Mutating a nanobody against a DUF4258 domain-containing protein

The site on this target, a DUF4258 domain-containing protein from Rugosimonospora, poses a problem of mixed chemistry. Its strands display mostly nonpolar side chains, while an adjoining loop sets a tryptophan beside acidic residues and exposed backbone. A binder has to cover the greasy surface without stranding the polar groups.

Target: MRRHRRMVGNIIQERLARLSELSRSELEQQLGLPAEHLVMGEDQRPYLMTSVLMRRPDGSIWAHVYVATGGWDEVEPVIRSAALIR

Starting nanobody: QVQLQESGGGLVQAGGSLRLSCTASGRTSRRSVVGWFRQAPGKDREFVAAITSGRGIIDNAGSVKGRFTISRDNAKNTVYLQMNSLKPEDTAVYYCAARRFVLNSGPKFINYWGQGTQVTVSS

Modelled complex:
């Protein structure tokens, strides 16, 4: 459903936006540590997001956000990633 | 493997309280997200509340907001659902569920479900 995909995409984008607001010091403190964030969708389903921050060889820091787009029952995550270089 | 066992269900009068427990066996990590779902006869299973490994809590808005509280005792590998101000419409089978995220062989969510415990709220 296009409405469902848009809703999940917005939830992910909001998480990425929050991560991009962190300082370099805050990002470095969270490298390699999975963090869980749980959001209720408009469909009354819980969406668990797991984010991991990783440093690449070029020194950049990337966020990888993993989410099951079908909610709790979905076991295959969709991955969305963004550079958080500061 | 993780096995989940619910307990604490039963019959209670409207306005009463009940505490459900979900005890995990075989779990080696505090990284599981644990939640409660319920299913009334003829209805779809619905989310009630969940607690993350970092003790972040989310409860279902609306019908249970302010009445149900989820908590976690990591030393006992147990998650609790405190249900207050119970109403007949809370009558359902309550399921404990756990979800783990693993990355090492590719990203994957692993789900575990308990067998369910009956809660019956009489008017």
């Amino acid at each position: 459903m296009r409405r469902h995909r848009r809703m999940v995409g917005n939830i992910i984008q909001e998480r990425l936006a929050r991560l991009s607001e962190l300082s370099r010091s805050e990002l470095e403190q969270q490298l390699g540590l999975p963090a869980e964030h749980l959001v209720m969708g408009e469909d009354q389903r819980p969406y668990l997001m797991t984010s991991v921050l990783m440093r690449r060889p070029d020194g950049s820091i990337w966020a990888h956000v993993y989410v099951a787009t079908g909610g709790w029952d979905e076991v295959e995550p969709v991955i969305r990633s963004a550079a958080l270089i500061r | 493997q993780v096995q989940l066992q619910e307990s604490g269900g039963g019959l209670v009068q409207a306005g009463g309280s009940l505490r459900l427990s979900c005890t995990a066996s075989g779990r080696t990590s505090r990284r599981s997200v644990v939640g409660w779902f319920r299913q009334a006869p003829g209805k779809d299973r619905e989310f009630v509340a969940a607690i993350t490994s970092g003790r972040g809590i989310i409860d279902n808005a609306g019908s249970v907001k302010g009445r149900f509280t989820i908590s976690r005792d990591n030393a006992k590998n147990t998650v609790y659902l405190q249900m207050n101000s119970l109403k007949p419409e809370d009558t359902a089978v309550y399921y404990c569920a756990a979800r783990r995220f693993v990355l090492n062989s590719g990203p994957k969510f692993i789900n575990y479900w308990g067998q369910g415990t009956q809660v019956t709220v009489s008017s």

All structures and binding changes here are computed, and none is measured at the bench. Numbering is sequential along each chain, with no antibody scheme. Every mutation is in the nanobody, and each mutant is compared with its parent, the leading design at that point.

1. Problem: What does Ala50→Ile do in CDR2? Solution: The mutant underperforms in silico. Ala50 only grazes target Leu38 and Trp72, and with isoleucine the complex cannot be modelled reliably. There are no new contacts to inspect, but the larger side chain may lack room.

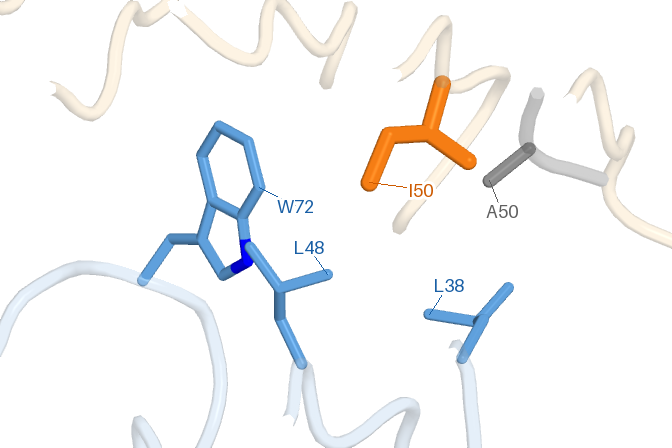
Ala50→Ile near target Leu38, Leu48 and Trp72, with the old side chain gray, the new one orange and target residues blue. In every panel, a dashed line is a polar contact in that particular model; the text counts only contacts that most of the models share.

2. Problem: How does Gly35→Arg, in CDR1, fare? Solution: It is predicted to diminish binding sharply. Gly35 lies at the edge of contact with target Trp72, and the mutant yields no trustworthy binding geometry. A long, charged side chain probably cannot fit where there was only a hydrogen.

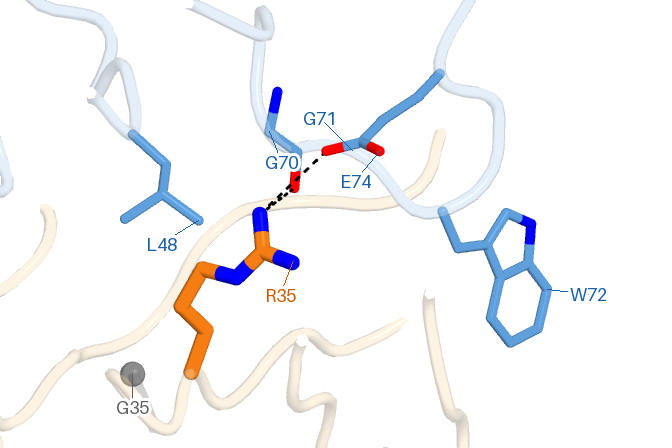
Gly35→Arg with target Leu48, Gly71, Trp72 and Glu74.

3. Problem: What follows from Gly56→Asp in CDR2? Solution: This mutation is predicted to boost binding. Gly56 has no consistent partner, and aspartate only brushes target Glu36 and Leu38. However, binder Val33 and Thr52 now meet target Leu38, and binder Ala50 meets target Trp72. The benefit may be indirect, from a less flexible loop seating its neighbors better. Asp56 is carried forward.

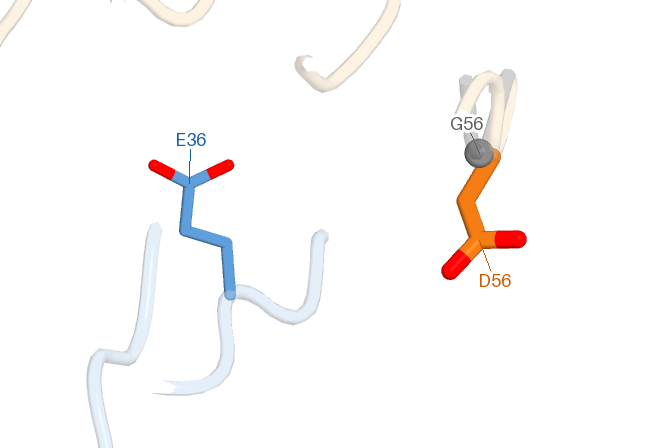
Gly56→Asp beside target Glu36.

4. Problem: How does Ala50→Tyr in CDR2 compare with the parent? Solution: It underperforms badly in silico. Alanine rests against target Trp72, and tyrosine reaches Leu38 and Pro46 as well. Yet binder Val33 loses target Leu38, Ile58 loses target Pro46, and Arg99 loses its hydrogen bond to the target's Glu74 backbone. The ring seems to make its contacts by displacing others.

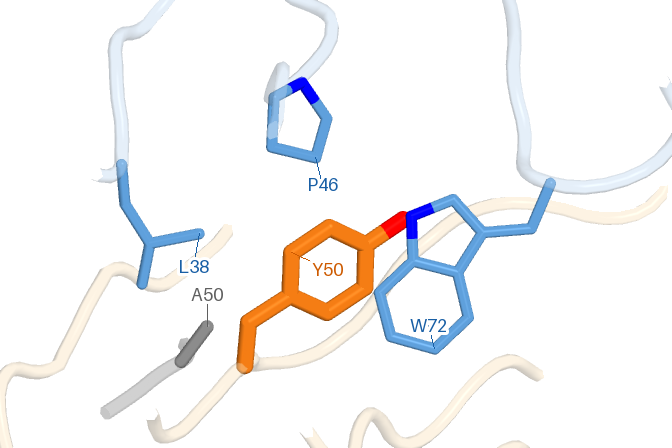
Ala50→Tyr with target Leu38, Pro46 and Trp72.

5. Problem: What is the effect of Phe109→Met in CDR3? Solution: Predicted binding diminishes. Phenylalanine nestles among target Leu48, Tyr66, Val67, Ala68, Val75 and Pro77, with a backbone hydrogen bond to Val75. Methionine keeps only Ala68. Binder Ala50 gains a contact, but Leu103, Pro107 and Trp113 lose theirs with target Tyr66, Pro77 and Trp72, respectively. A flexible chain is apparently a poor substitute for a flat ring.

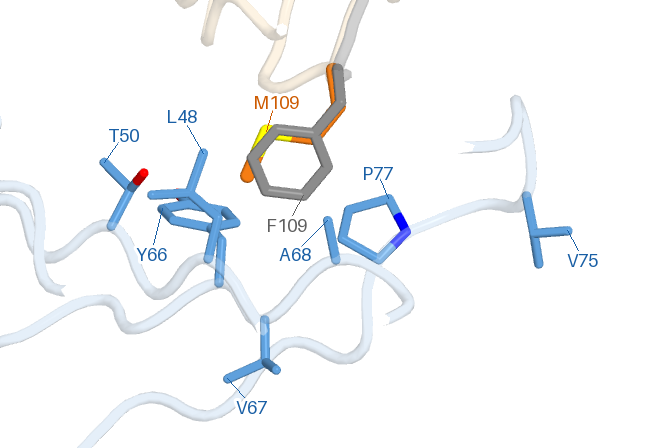
Phe109→Met with target Leu48, Tyr66, Val67, Ala68, Val75 and Pro77.

6. Problem: And Phe109→Ile, a branched side chain at the same position? Solution: This mutant underperforms in silico. Of the ring's target partners, isoleucine retains just Ala68 and Pro77. The backbone bond to target Val75 disappears, and binder Trp113 again leaves target Trp72. Hydrophobicity alone seems insufficient here without the ring's size and shape.

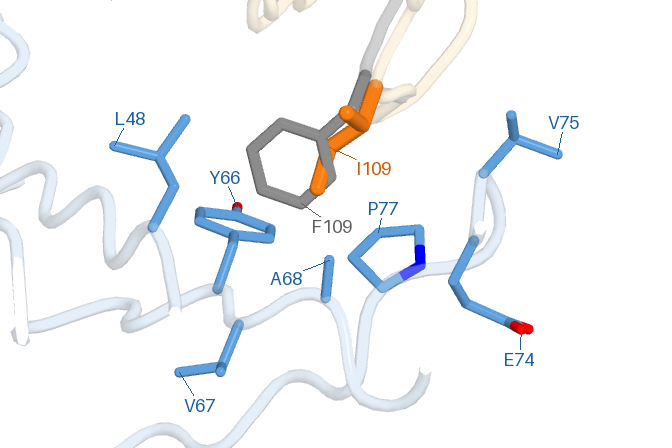
Phe109→Ile with target Leu48, Tyr66, Ala68, Val75 and Pro77.

7. Problem: What happens with Arg99→Asn in CDR3? Solution: Predicted binding is essentially unchanged, and the parent stays. Both side chains lie against target Leu48 and Trp72, but asparagine lacks arginine's hydrogen bonds to the Trp72 and Glu74 backbone. The salt bridge from binder Arg45 to target Asp73 also goes, as does the backbone bond of binder Phe109, while binder Ala50 and Asn111 gain packing. Arginine's polar contacts appear dispensable.

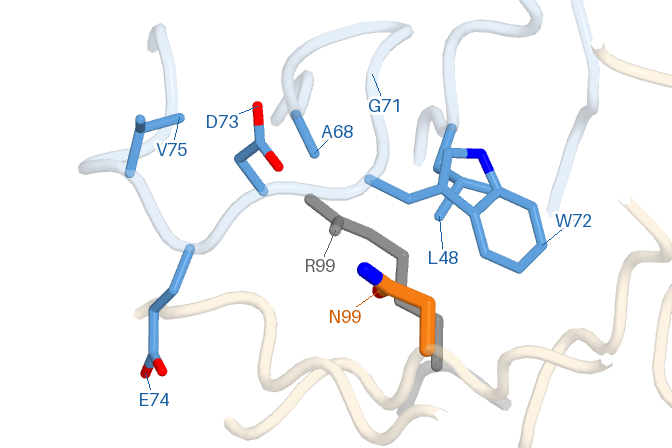
Arg99→Asn with target Leu48, Trp72, Asp73 and Glu74.

8. Problem: Does swapping isomers, Ile58→Leu in CDR2, matter? Solution: The mutant outperforms its parent in silico. Isoleucine touches target Leu38 and Pro46, whereas leucine extends to Val39 and Met40 too. Binder Phe37 gains target Pro46 and binder Ala50 gains target Leu38, although Phe109 loses target Leu48. Moving the branch outward probably suits this nonpolar patch. Leu58 joins Asp56 in the parent.

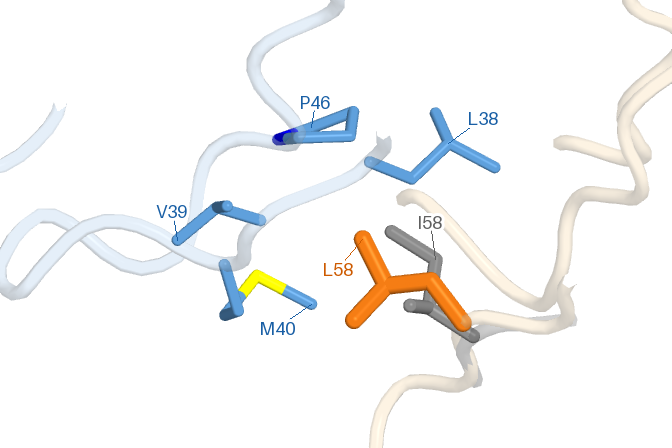
Ile58→Leu with target Leu38, Val39, Met40 and Pro46.

9. Problem: What does adding a hydroxyl through Phe109→Tyr achieve in CDR3? Solution: The mutant is level with the parent in silico and is not kept. Tyrosine hydrogen-bonds to target Thr50 and the Leu48 and Tyr66 backbone, and preserves the backbone bond to Val75. Its ring gains target Leu48 but gives up packing with Tyr66, Val67 and Val75, and binder Arg45 loses its salt bridge. The gains and losses seem to cancel.

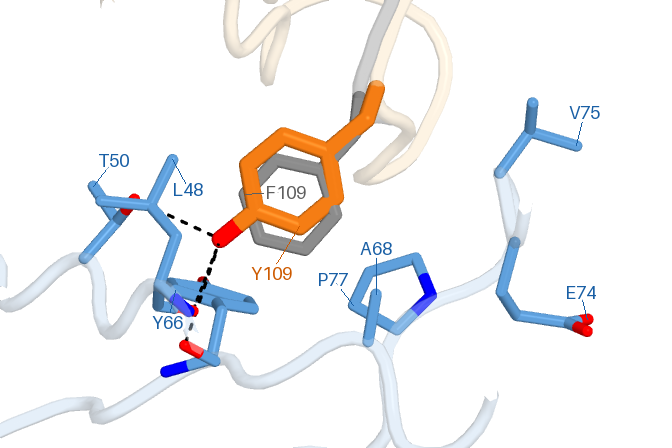
Phe109→Tyr with target Leu48, Thr50, Tyr66, Val75 and Pro77.

10. Problem: How does the shorter side chain of Asn111→Ser fare in CDR3? Solution: It is predicted to diminish binding. Serine keeps asparagine's hydrogen bond to the target's Trp72 backbone but not its contact with Val75. Binder Phe109 also loses target Val75 while gaining Leu48, and binder Leu103 leaves target Tyr66. In this parent, the cost may come from the surrounding loop shifting.

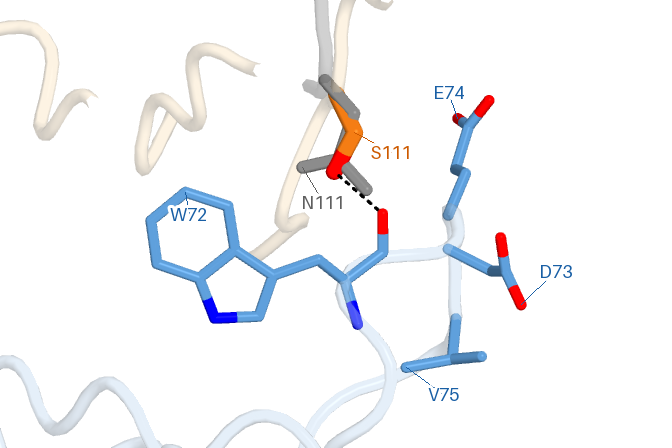
Asn111→Ser with target Trp72, Asp73, Glu74 and Val75.

11. Problem: What comes of Gly35→Val in CDR1? Solution: The mutant underperforms in silico. Valine turns glycine's glancing contact with target Trp72 into real packing, and binder Ser53 gains a backbone hydrogen bond with target Glu36. But binder Ala50 loses target Trp72, Phe37 loses target Pro46, and Arg99 loses its bond to target Gly71. Together with the arginine mutant, this suggests the tryptophan needs the space glycine leaves.

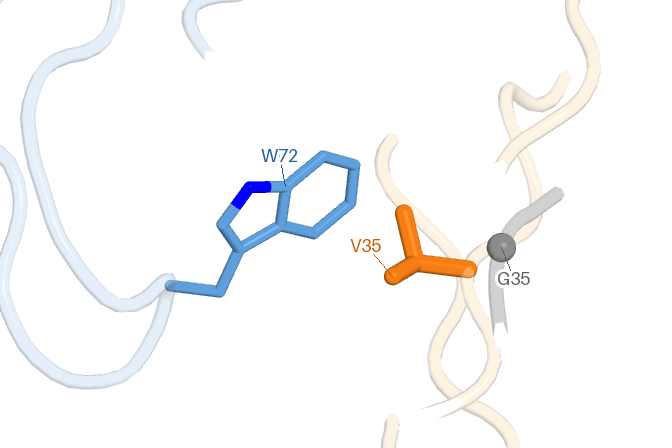
Gly35→Val beside target Trp72.

12. Problem: How does Lys108→Tyr in CDR3 affect the design? Solution: Binding is predicted to diminish. Lysine and tyrosine alike merely skim target Val75 and Pro77, so the ring adds little. Next door, binder Phe109 trades target Tyr66 for Leu48. These small changes do not clearly explain the result.

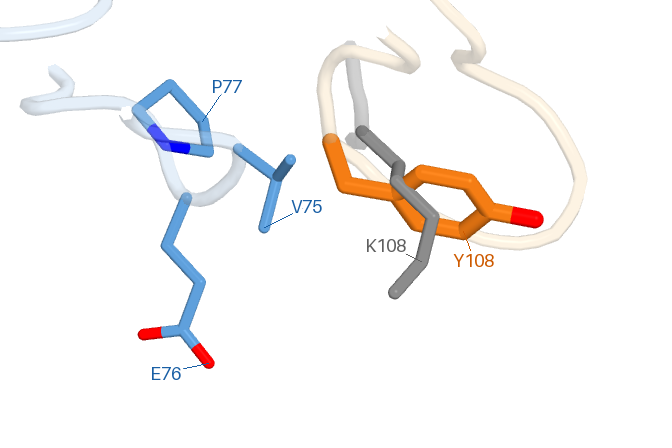
Lys108→Tyr with target Val75, Glu76 and Pro77.

13. Problem: What is expected of Leu58→Lys in CDR2? Solution: A steep drop in predicted binding follows. Leucine covers target Leu38, Val39, Met40 and Pro46, while lysine holds on to none of them. Binder Val33 and Ala50 also lose target Leu38, and Phe37 loses target Pro46. The charged group presumably stays in water, leaving the greasy patch uncovered.

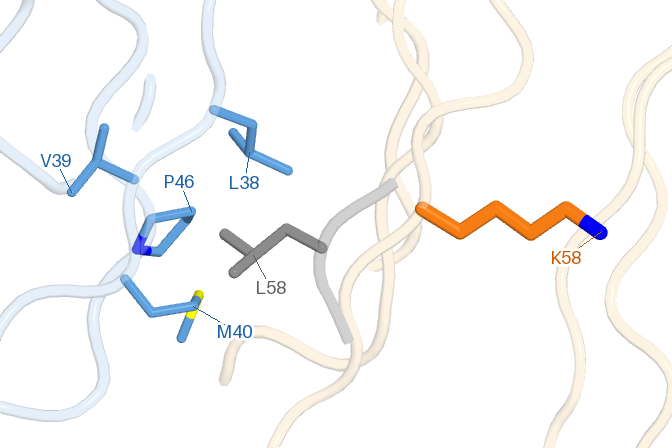
Leu58→Lys with target Leu38, Val39, Met40 and Pro46.

14. Problem: How does Ala50→Tyr behave now that the parent carries Leu58? Solution: Once more it underperforms by a wide margin in silico. Tyrosine keeps alanine's contacts with target Leu38 and Trp72, adds Pro46, and hydrogen-bonds to Trp72 and the Gly70 backbone. Meanwhile binder Val33, Phe37 and Leu58 lose target Leu38, Pro46 and Val39, respectively. Extra hydrogen bonds apparently cannot pay for crowding.

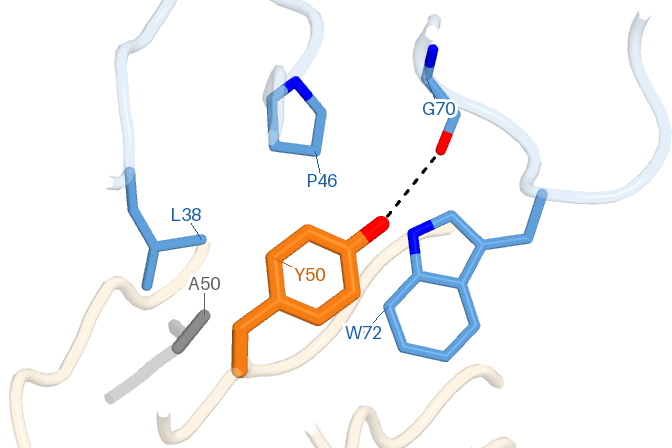
Ala50→Tyr with target Leu38, Pro46, Gly70 and Trp72.

15. Problem: What does Arg99→Leu do in CDR3? Solution: It is predicted to boost binding. Leucine gives up arginine's hydrogen bonds to the backbone of target Gly71, Trp72 and Glu74, but stays against Leu48 and Trp72. Binder Trp113 now bonds to the target's Trp72 backbone, Ser53 adds a backbone bond with target Glu36, and Phe109 regains target Leu48, though Leu103 loses target Tyr66. Since asparagine brought no gain in an earlier parent, nonpolar character probably matters more than shortening. Leu99 is carried forward.

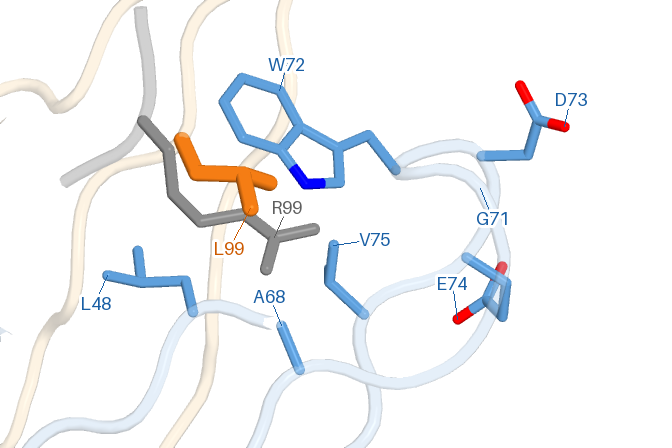
Arg99→Leu with target Leu48, Gly71, Trp72 and Glu74.

16. Problem: What is the consequence of Asn111→Ala in CDR3? Solution: Predicted binding holds about steady, and the parent is retained. Asparagine's bond to the target's Trp72 backbone and its contact with Val75 give way to a contact with Asp73. Binder Arg45 loses its salt bridge to that aspartate. Neither polar interaction seems essential in this parent.

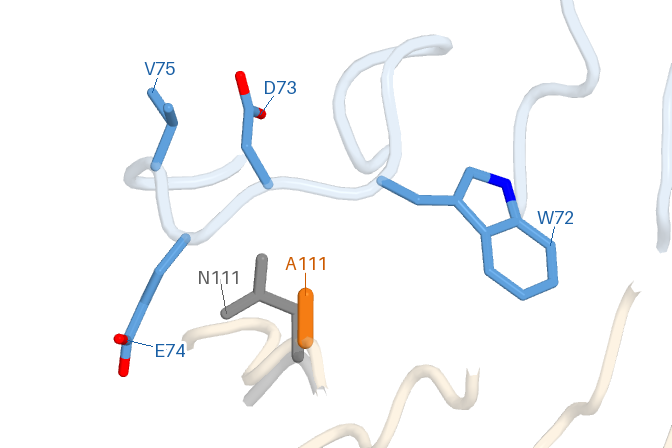
Asn111→Ala with target Trp72, Asp73 and Val75.

17. Problem: How does Phe109→Tyr fare with Leu99 in place? Solution: The two designs are comparable in silico, so Phe109 stays. Tyrosine preserves all of phenylalanine's packing and hydrogen-bonds to target Thr50 and the Thr50 and Tyr66 backbone, but lacks the backbone bond to Val75. The ring, common to both, probably does most of the work.

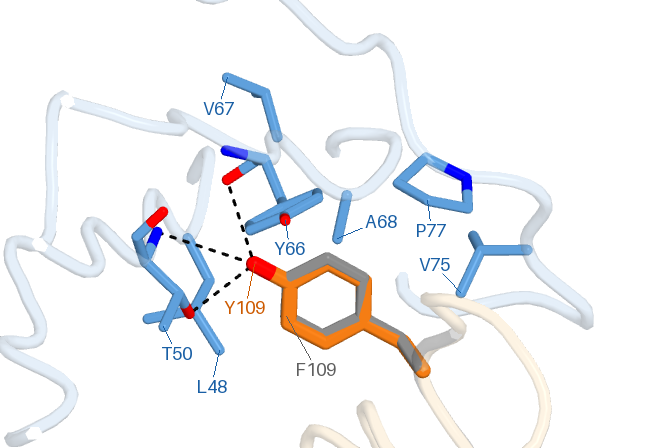
Phe109→Tyr with target Leu48, Thr50, Tyr66, Val67, Ala68 and Val75.

18. Problem: And Asn111→Ser in the Leu99 parent? Solution: It makes little difference to predicted binding and is not adopted. Serine again keeps the bond to the target's Trp72 backbone and loses Val75, and binder Arg45 loses its salt bridge. This time binder Phe109 keeps its contacts, which may be why the earlier penalty does not recur.

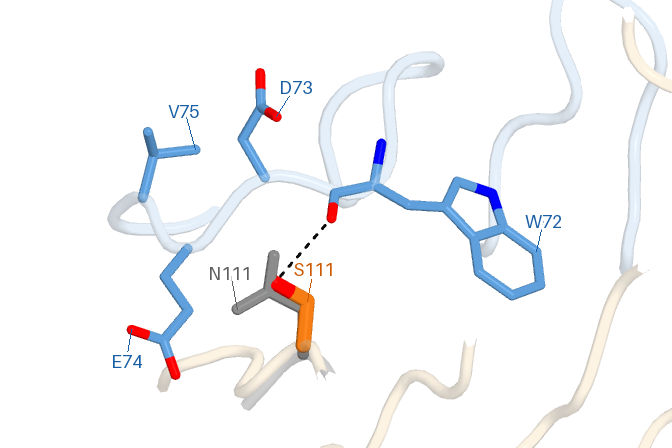
Asn111→Ser with target Trp72, Asp73 and Val75.

The best design overall is Gly56→Asp/Ile58→Leu/Arg99→Leu. It far outperforms the starting nanobody in silico, though its modelled interface carries only moderate confidence.

Final nanobody: QVQLQESGGGLVQAGGSLRLSCTASGRTSRRSVVGWFRQAPGKDREFVAAITSGRDILDNAGSVKGRFTISRDNAKNTVYLQMNSLKPEDTAVYYCAALRFVLNSGPKFINYWGQGTQVTVSS

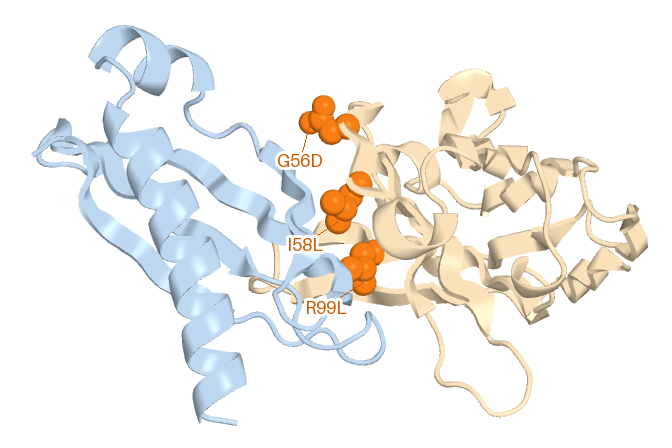
The final complex, with the target pale blue, the binder pale orange and the side chains that differ from the start as orange spheres.

The predictions favor a binder that fits closely around the target's nonpolar surface. Target Trp72 is central, enclosed by binder Val33, Phe37, Ala50, Ala97, Leu99 and Trp113. Binder position 99 does best with leucine against target Leu48 and Trp72, and position 58 with leucine over target Leu38, Val39, Met40 and Pro46. Position 109 calls for an aromatic ring, phenylalanine or tyrosine, near target Tyr66, Val75 and Pro77. Aspartate is preferred to glycine at binder position 56, perhaps for loop shape, and asparagine is the safe choice at 111, although smaller residues are tolerated alongside Leu99. The models disfavor enlarging binder Gly35 or Ala50, putting lysine at 58 or tyrosine at 108, and removing the ring at 109. Added hydrogen bonds bring no predicted benefit when they come at the expense of neighboring packing.